Reading the interface of a minibinder against FliS

The starting design is a 94-residue minibinder that lays two helices against a largely helical surface of FliS, a flagellar secretion chaperone from a Gammaproteobacteria bacterium.

Target: MTNVALKAVNQYQSADNSSIAYADPHELILRLMNGAMERIAQARGAIERNETAQKGEFIGKAISIIGGLEGCLDHSQQGELSGNLSDLYQYMIIALTEANMSDDIARLNEISDLLLTIKSAWEQIPDSAKETGA

Starting design: DKEELEELKAKLDRVKHALKIVEKLIKGTKKEKKETKDKIKALEDADDDDDDEKKKLKDRYFILSILIKVLEYAAKILKDIIDKLKDEIEELQQ

In silico complex, binder last:
Amino acid sequence: MTNVALKAVNQYQSADNSSIAYADPHELILRLMNGAMERIAQARGAIERNETAQKGEFIGKAISIIGGLEGCLDHSQQGELSGNLSDLYQYMIIALTEANMSDDIARLNEISDLLLTIKSAWEQIPDSAKETGA
Amino acid sequence: DKEELEELKAKLDRVKHALKIVEKLIKGTKKEKKETKDKIKALEDADDDDDDEKKKLKDRYFILSILIKVLEYAAKILKDIIDKLKDEIEELQQ
Repeated sequence: MTNVALKAVNQYQSADNSSIAYADPHELILRLMNGAMERIAQARGAIERNETAQKGEFIGKAISIIGGLEGCLDHSQQGELSGNLSDLYQYMIIALTEANMSDDIARLNEISDLLLTIKSAWEQIPDSAKETGA
Repeated sequence: DKEELEELKAKLDRVKHALKIVEKLIKGTKKEKKETKDKIKALEDADDDDDDEKKKLKDRYFILSILIKVLEYAAKILKDIIDKLKDEIEELQQ
């Protein structure tokens, strides 16, 4: 587990301490995706309530979690796949930064939909086949 | 044995269902990519000077292309599992 992945886990765990005991790396990745989507939803709510400090906090946590997902990628084993996932995660980080500056709820929804689409496909792969994935 | 064969057939059915879910995600993403391309063309045909909107749409078009590649990789994994299960079932039926 890389330093970036450890930071993402810490950001997730500081928001939900009940998740500390995950031993399965694939379940952890799914929980990180859910955590990022949850933080985006919280940021959307903070925008609607005009709570600028809370919005920035939630977006910052989402960025950190997505950075951790990128840090979990194993480019040596999954070449093109890990590069494509890295590009998607980097896009999401940039888009979150822009949405934070402009309170762009539609952009937040776009990022959440990207994460959900990736998660939905990942959930379909049996755990034994996931050993080589991020 | 007969119980082992039925377990493999049940697993095959579950993986086939999983593949259909991923194929639906691919189809939906390809539809969204086409809609994005149509929006870009509409702006170009209208000689619209909104360069910021065109850039956002072009970036979206590109990122949806990458998402399709990720989904297609997931589908390939599932197809490979299906092929292996079919071979195992065939061997037990001989």

The binder's second helix makes most of the contacts. Its Ile63, Ile66, Leu67 and Val70 gather around FliS Leu88, and its Arg60 forms a salt bridge with FliS Glu110. The first helix rests on FliS Ser120, Ala121 and Gln124.

All structures and binding changes here come from computer prediction, not from laboratory measurement. Every substitution is in the binder, and each variant is compared with its parent, the best design so far.

1. What happens when A18Y, V22F and L78R are combined? Result: The set is predicted to be severely damaging. In the parent, all three positions touch FliS Gln124, while the variant has no reliable placement. Larger side chains may crowd this patch, but no single substitution can be blamed.

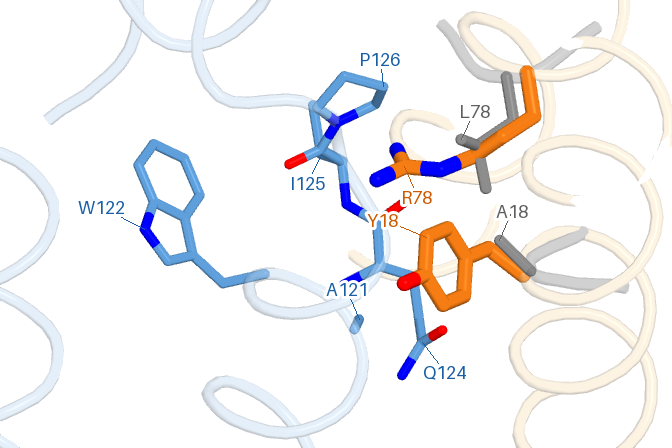
A18Y and L78R, laid onto the parent's pose near FliS Gln124 and Pro126, with old side chains gray, new ones orange and target residues blue. Each close-up shows one of several predicted models, with close polar atoms joined by dashes; the text follows the consensus of the predictions, so the two can differ.

2. How does R60Q affect the design? Result: It is predicted to be highly damaging. Arg60 pairs with FliS Glu110, whereas the glutamine variant cannot be docked with confidence. Glutamine is shorter and neutral, which suggests that the salt bridge helps anchor the binder.

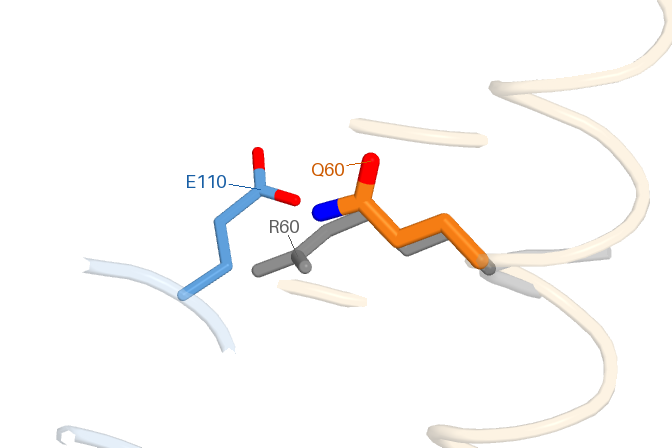
R60Q beside FliS Glu110.

3. What does L78N do? Result: This substitution is predicted to be advantageous, and the variant becomes the parent. Leucine only rests against FliS Gln124, while asparagine hydrogen-bonds to its backbone. That bond may outweigh the packing lost between binder Val22 and FliS Ala121, and between binder Val70 and FliS Leu88.

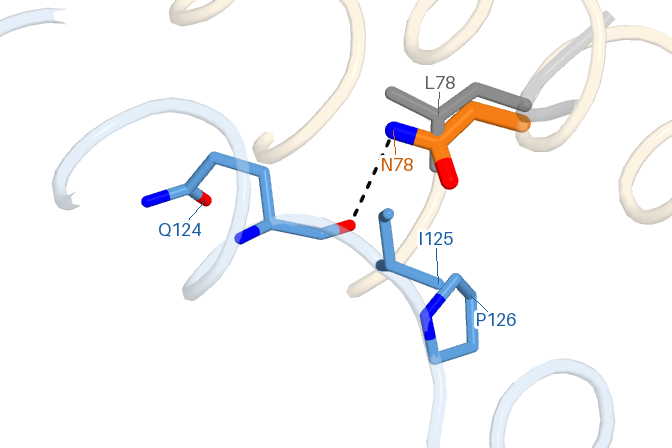
L78N near FliS Gln124, Ile125 and Pro126.

4. How does A18L fare? Result: The prediction is that it is very damaging. Ala18 sits against FliS Gln124, but Leu18 meets FliS Tyr91, Ile94 and Glu98 in a different binding pose. The original arrangement probably lacks room for leucine.

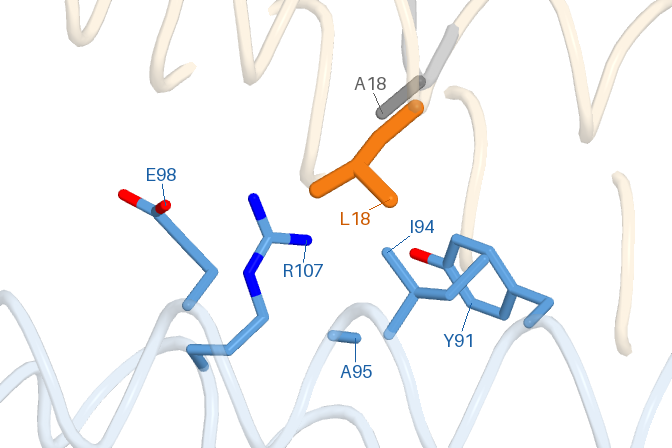
A18L near FliS Tyr91, Ile94 and Glu98, with the old binder laid onto the new pose.

5. What follows from D59E? Result: It is predicted to be tolerated, with no clear gain, so Asp59 stays. Aspartate grazes FliS Tyr91, and the longer glutamate reaches a salt bridge with FliS Arg107. Binder Ile63 gains FliS Leu114 while binder Leu67 loses FliS Leu88, so the changes may cancel.

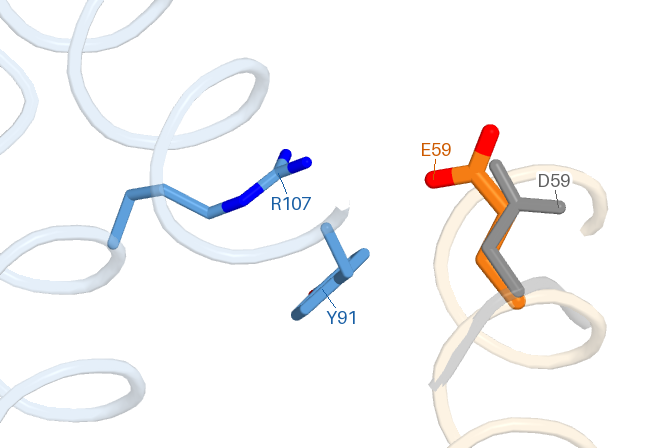
D59E near FliS Tyr91 and Arg107.

6. What is the effect of V70L? Result: A strongly damaging effect is predicted. Leucine keeps valine's contacts with FliS Leu81, Asn84 and Leu85 and adds Leu88. These contacts do not explain the loss, though the extra bulk may fit poorly in the middle of the interface.

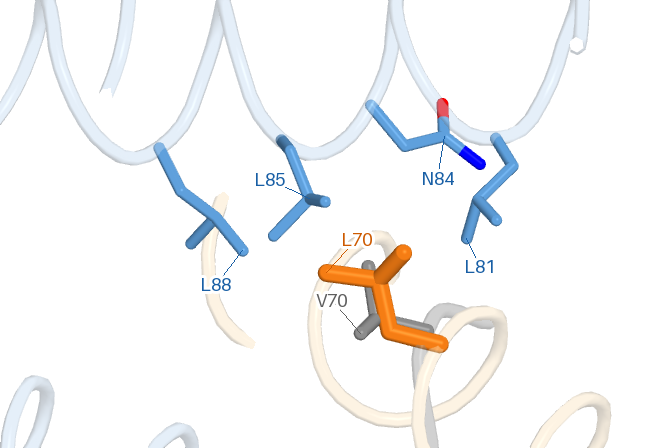
V70L among FliS Leu81, Asn84, Leu85 and Leu88.

7. How do K11Q, L25Q and I63Y act together? Result: They are predicted to be severely damaging. In the parent, Lys11 hydrogen-bonds to FliS Ser128, Leu25 covers FliS Ser120 and Ala121, and Ile63 meets FliS Leu88 and Tyr91. The variant finds no dependable pose, and the cause could be any of the three.

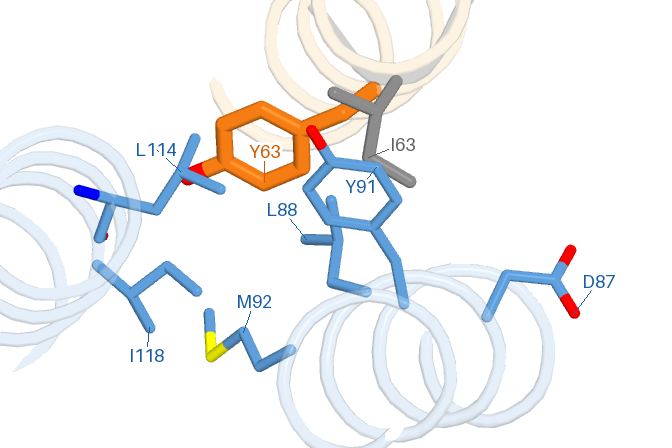
I63Y, laid onto the parent's pose near FliS Leu88, Tyr91 and Leu114.

8. What does L64W bring? Result: It is predicted to be highly damaging. Leucine only brushes FliS Leu114, and tryptophan packs against it. The added contact cannot account for the outcome, but the large ring may be hard to accommodate.

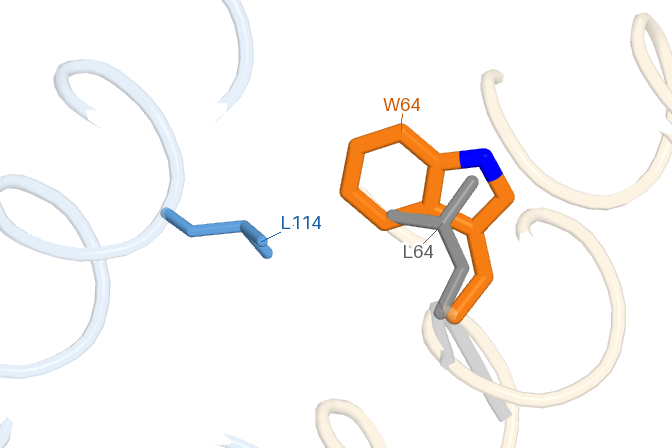
L64W beside FliS Leu114.

9. What happens with I63P? Result: Proline is predicted to be very damaging. It keeps FliS Tyr91 and trades Leu88 for Leu114, while binder Asp59 comes close to the similarly charged FliS Glu98. Proline cannot donate a backbone hydrogen bond, so it probably disturbs the binder's helix.

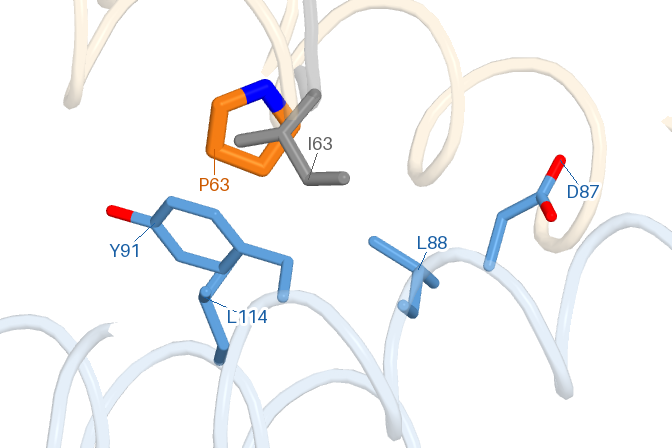
I63P near FliS Leu88, Tyr91 and Leu114.

10. How does the design respond to I66N? Result: The change is predicted to be strongly damaging. Isoleucine lies against FliS Asn84, Asp87 and Leu88. Asparagine hydrogen-bonds to Asp87 and still touches Leu88, but leaves Asn84. The new bond appears to be a poor exchange for nonpolar cover.

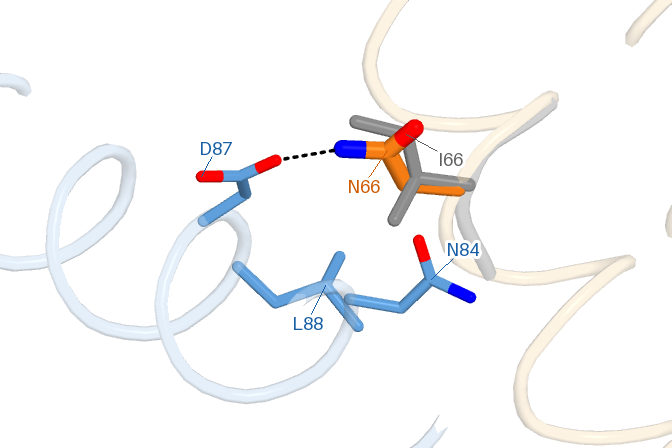
I66N near FliS Asn84, Asp87 and Leu88.

11. What comes of I21T, E53K and K56R? Result: The combination is predicted to be advantageous, and all three are carried forward. Thr21 touches FliS Gln124 as isoleucine does, and position 53 has no consistent partner either way. Arg56 keeps lysine's salt bridge to FliS Asp104 and now packs against the nearby FliS Arg107, despite their like charges. That packing or the added positive charge may help, but the contributions cannot be separated.

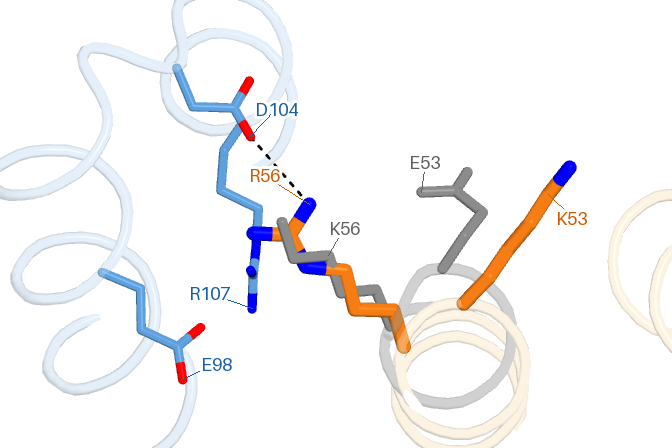
K56R and E53K, with FliS Glu98, Asp104 and Arg107.

12. What does L67A do to this parent? Result: It is predicted to be damaging. Leucine packs against FliS Leu88 and Thr117, whereas alanine only skims FliS Leu88, Leu114 and Ile118. Binder Val70 picks up FliS Ile118, apparently too little to make up for the lost packing.

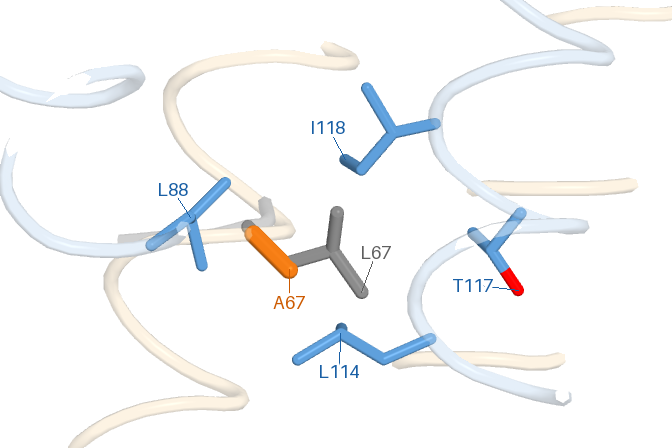
L67A among FliS Leu88, Leu114, Thr117 and Ile118.

13. How does A74I fare? Result: An advantageous effect is predicted, and Ile74 joins the parent. Alanine hardly reaches FliS Ala121, while isoleucine settles against both Ala121 and Ile125. The larger side chain probably fills a vacant nonpolar space.

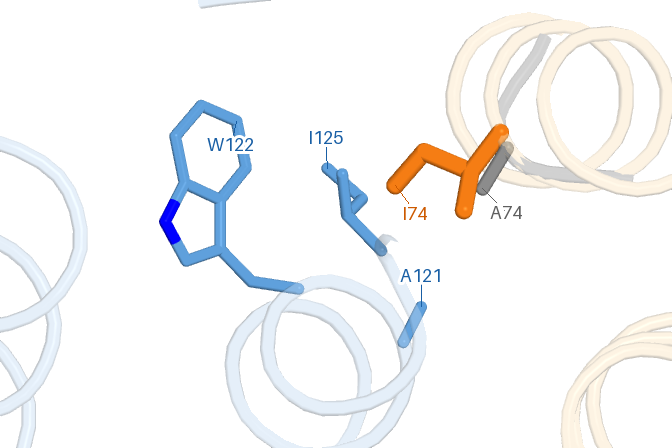
A74I near FliS Ala121, Trp122 and Ile125.

14. What is the effect of Y73F? Result: It is predicted to be tolerated, and the parent keeps tyrosine. Phenylalanine loses the hydrogen bond and packing with FliS Gln78 but stays on FliS Leu81. The hydroxyl group therefore seems to contribute little.

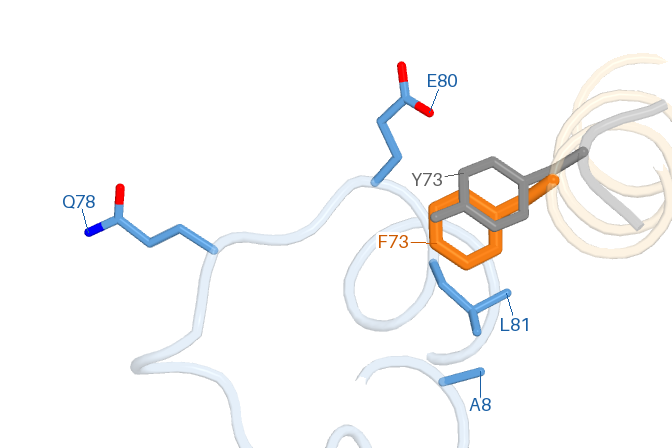
Y73F near FliS Gln78 and Leu81.

15. What happens with L25W? Result: Tryptophan is predicted to be severely damaging. Leucine covers FliS Ser120 and Ala121, while the ring contacts Ser120 and Thr117 instead. It is likely too bulky to nestle against Ala121.

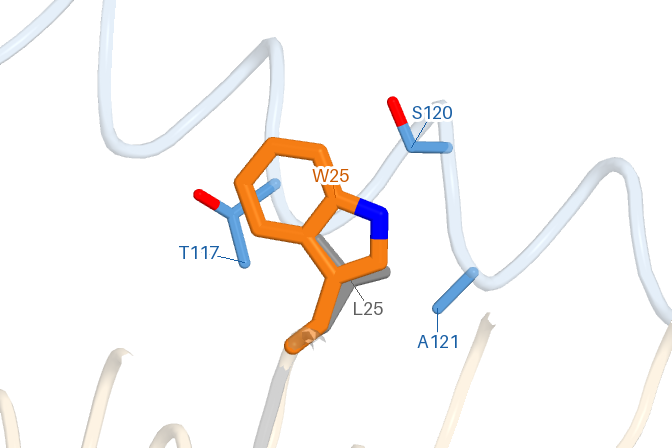
L25W near FliS Thr117, Ser120 and Ala121.

16. What does L67A do with Ile74 present? Result: Here it is predicted to be tolerated, without improving on the parent, so Leu67 stays. Packing on FliS Leu88, Thr117 and Ile118 dwindles to light contact with Leu88, Leu114 and Ile118. Binder Val70 gains FliS Ile118 and binder Arg56 pairs with FliS Glu110, while binder Ile66 loses FliS Asp87. Ile74 is the only difference from variant 12, so its packing may cushion the loss.

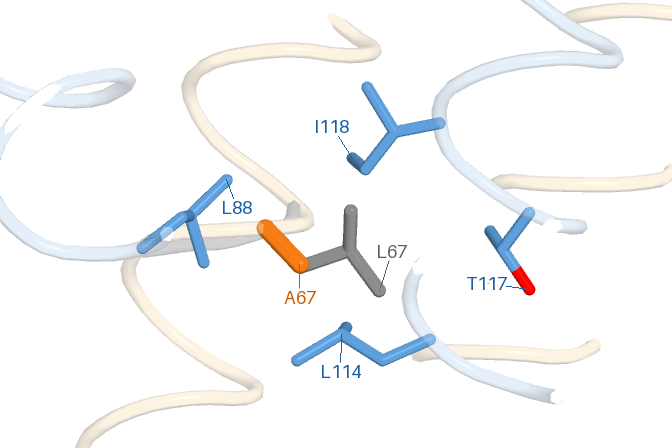
L67A in the Ile74 parent, with FliS Leu88, Leu114, Thr117 and Ile118.

17. How do L25M, I66M and N78D act together? Result: The prediction is strongly damaging. Met25 keeps FliS Ser120 and Ala121, while Met66 keeps FliS Asn84 and Leu88 but loses Asp87. Asp78 gives up asparagine's packing on FliS Pro126 and its bond to the FliS Gln124 backbone, perhaps because a carboxylate cannot donate a hydrogen bond. Binder Ile63 and Leu67 both gain FliS Leu114. No one substitution is isolated as the cause.

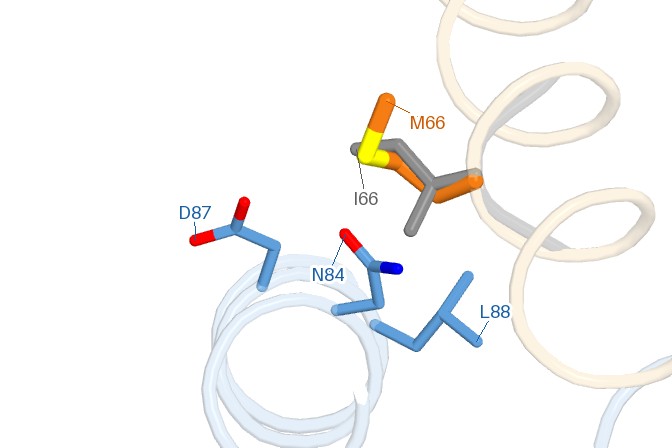
I66M near FliS Asn84, Asp87 and Leu88.

18. What follows from I63V? Result: Valine is predicted to be tolerated, though it is not adopted. It keeps FliS Tyr91 and exchanges Leu88 for Leu114. Proline makes the same exchange, which supports the idea that its harm comes from the backbone.

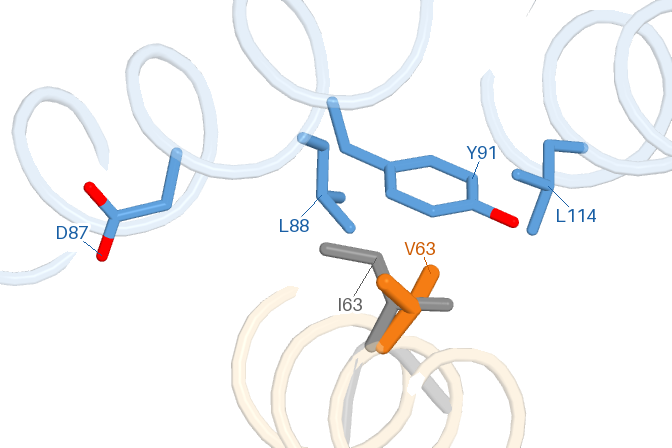
I63V near FliS Leu88, Tyr91 and Leu114.

19. What comes of K11E, T21I and N78L? Result: The set is predicted to be tolerated, leaving the parent unchanged. Glu11 grazes FliS Pro126, where lysine has no steady partner, and Ile21 still touches FliS Gln124. Leu78 rests on Gln124 too, losing the backbone bond and Pro126. Binder Val15 also loses Pro126, but binder Val22, Ile77 and Leu85 gain FliS Ala121, Val4 and Met1, respectively. These gains may offset the losses, so Asn78 appears dispensable in this setting.

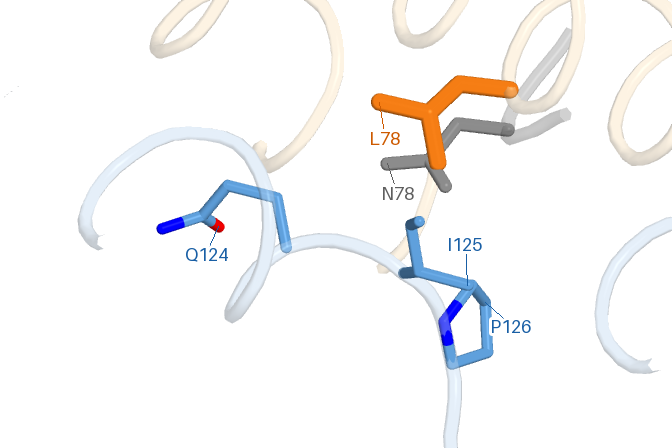
N78L near FliS Gln124, Ile125 and Pro126.

The best design is variant 13, which carries I21T, E53K, K56R, A74I and L78N. Its modelled interface is confident, and its predicted binding is far better than that of the starting design.

Final design: DKEELEELKAKLDRVKHALKTVEKLIKGTKKEKKETKDKIKALEDADDDDDDKKKRLKDRYFILSILIKVLEYIAKINKDIIDKLKDEIEELQQ

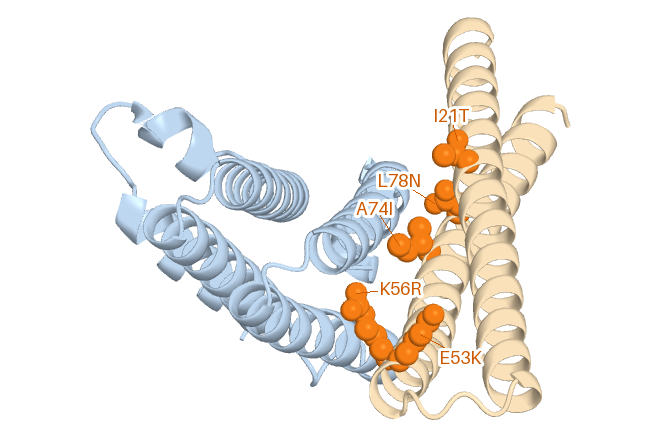
The final complex, with FliS pale blue, the binder pale orange and side chains that differ from the start as orange spheres.

The predictions favor a binder helix with well-fitted aliphatic side chains along the FliS surface from Leu81 to Ile125. On the binder, that means isoleucine or valine at 63, isoleucine at 66, valine at 70 and isoleucine at 74. Leucine is the safer choice at 67, although alanine is tolerated alongside Ile74. Either tyrosine or phenylalanine at 73 can cover FliS Leu81.

Around this core, they favor binder Arg60 opposite FliS Glu110 and binder Asn78 at the backbone of FliS Gln124, though leucine can serve there in combination with other changes. Thr21, Lys53 and Arg56 are supported only as a group.

They disfavor extra bulk at binder positions 18, 25, 64 and 70, proline at 63, asparagine at 66 and neutral glutamine at 60. A new contact alone does not promise better predicted binding, because the side chain must also suit the space and chemistry that FliS offers.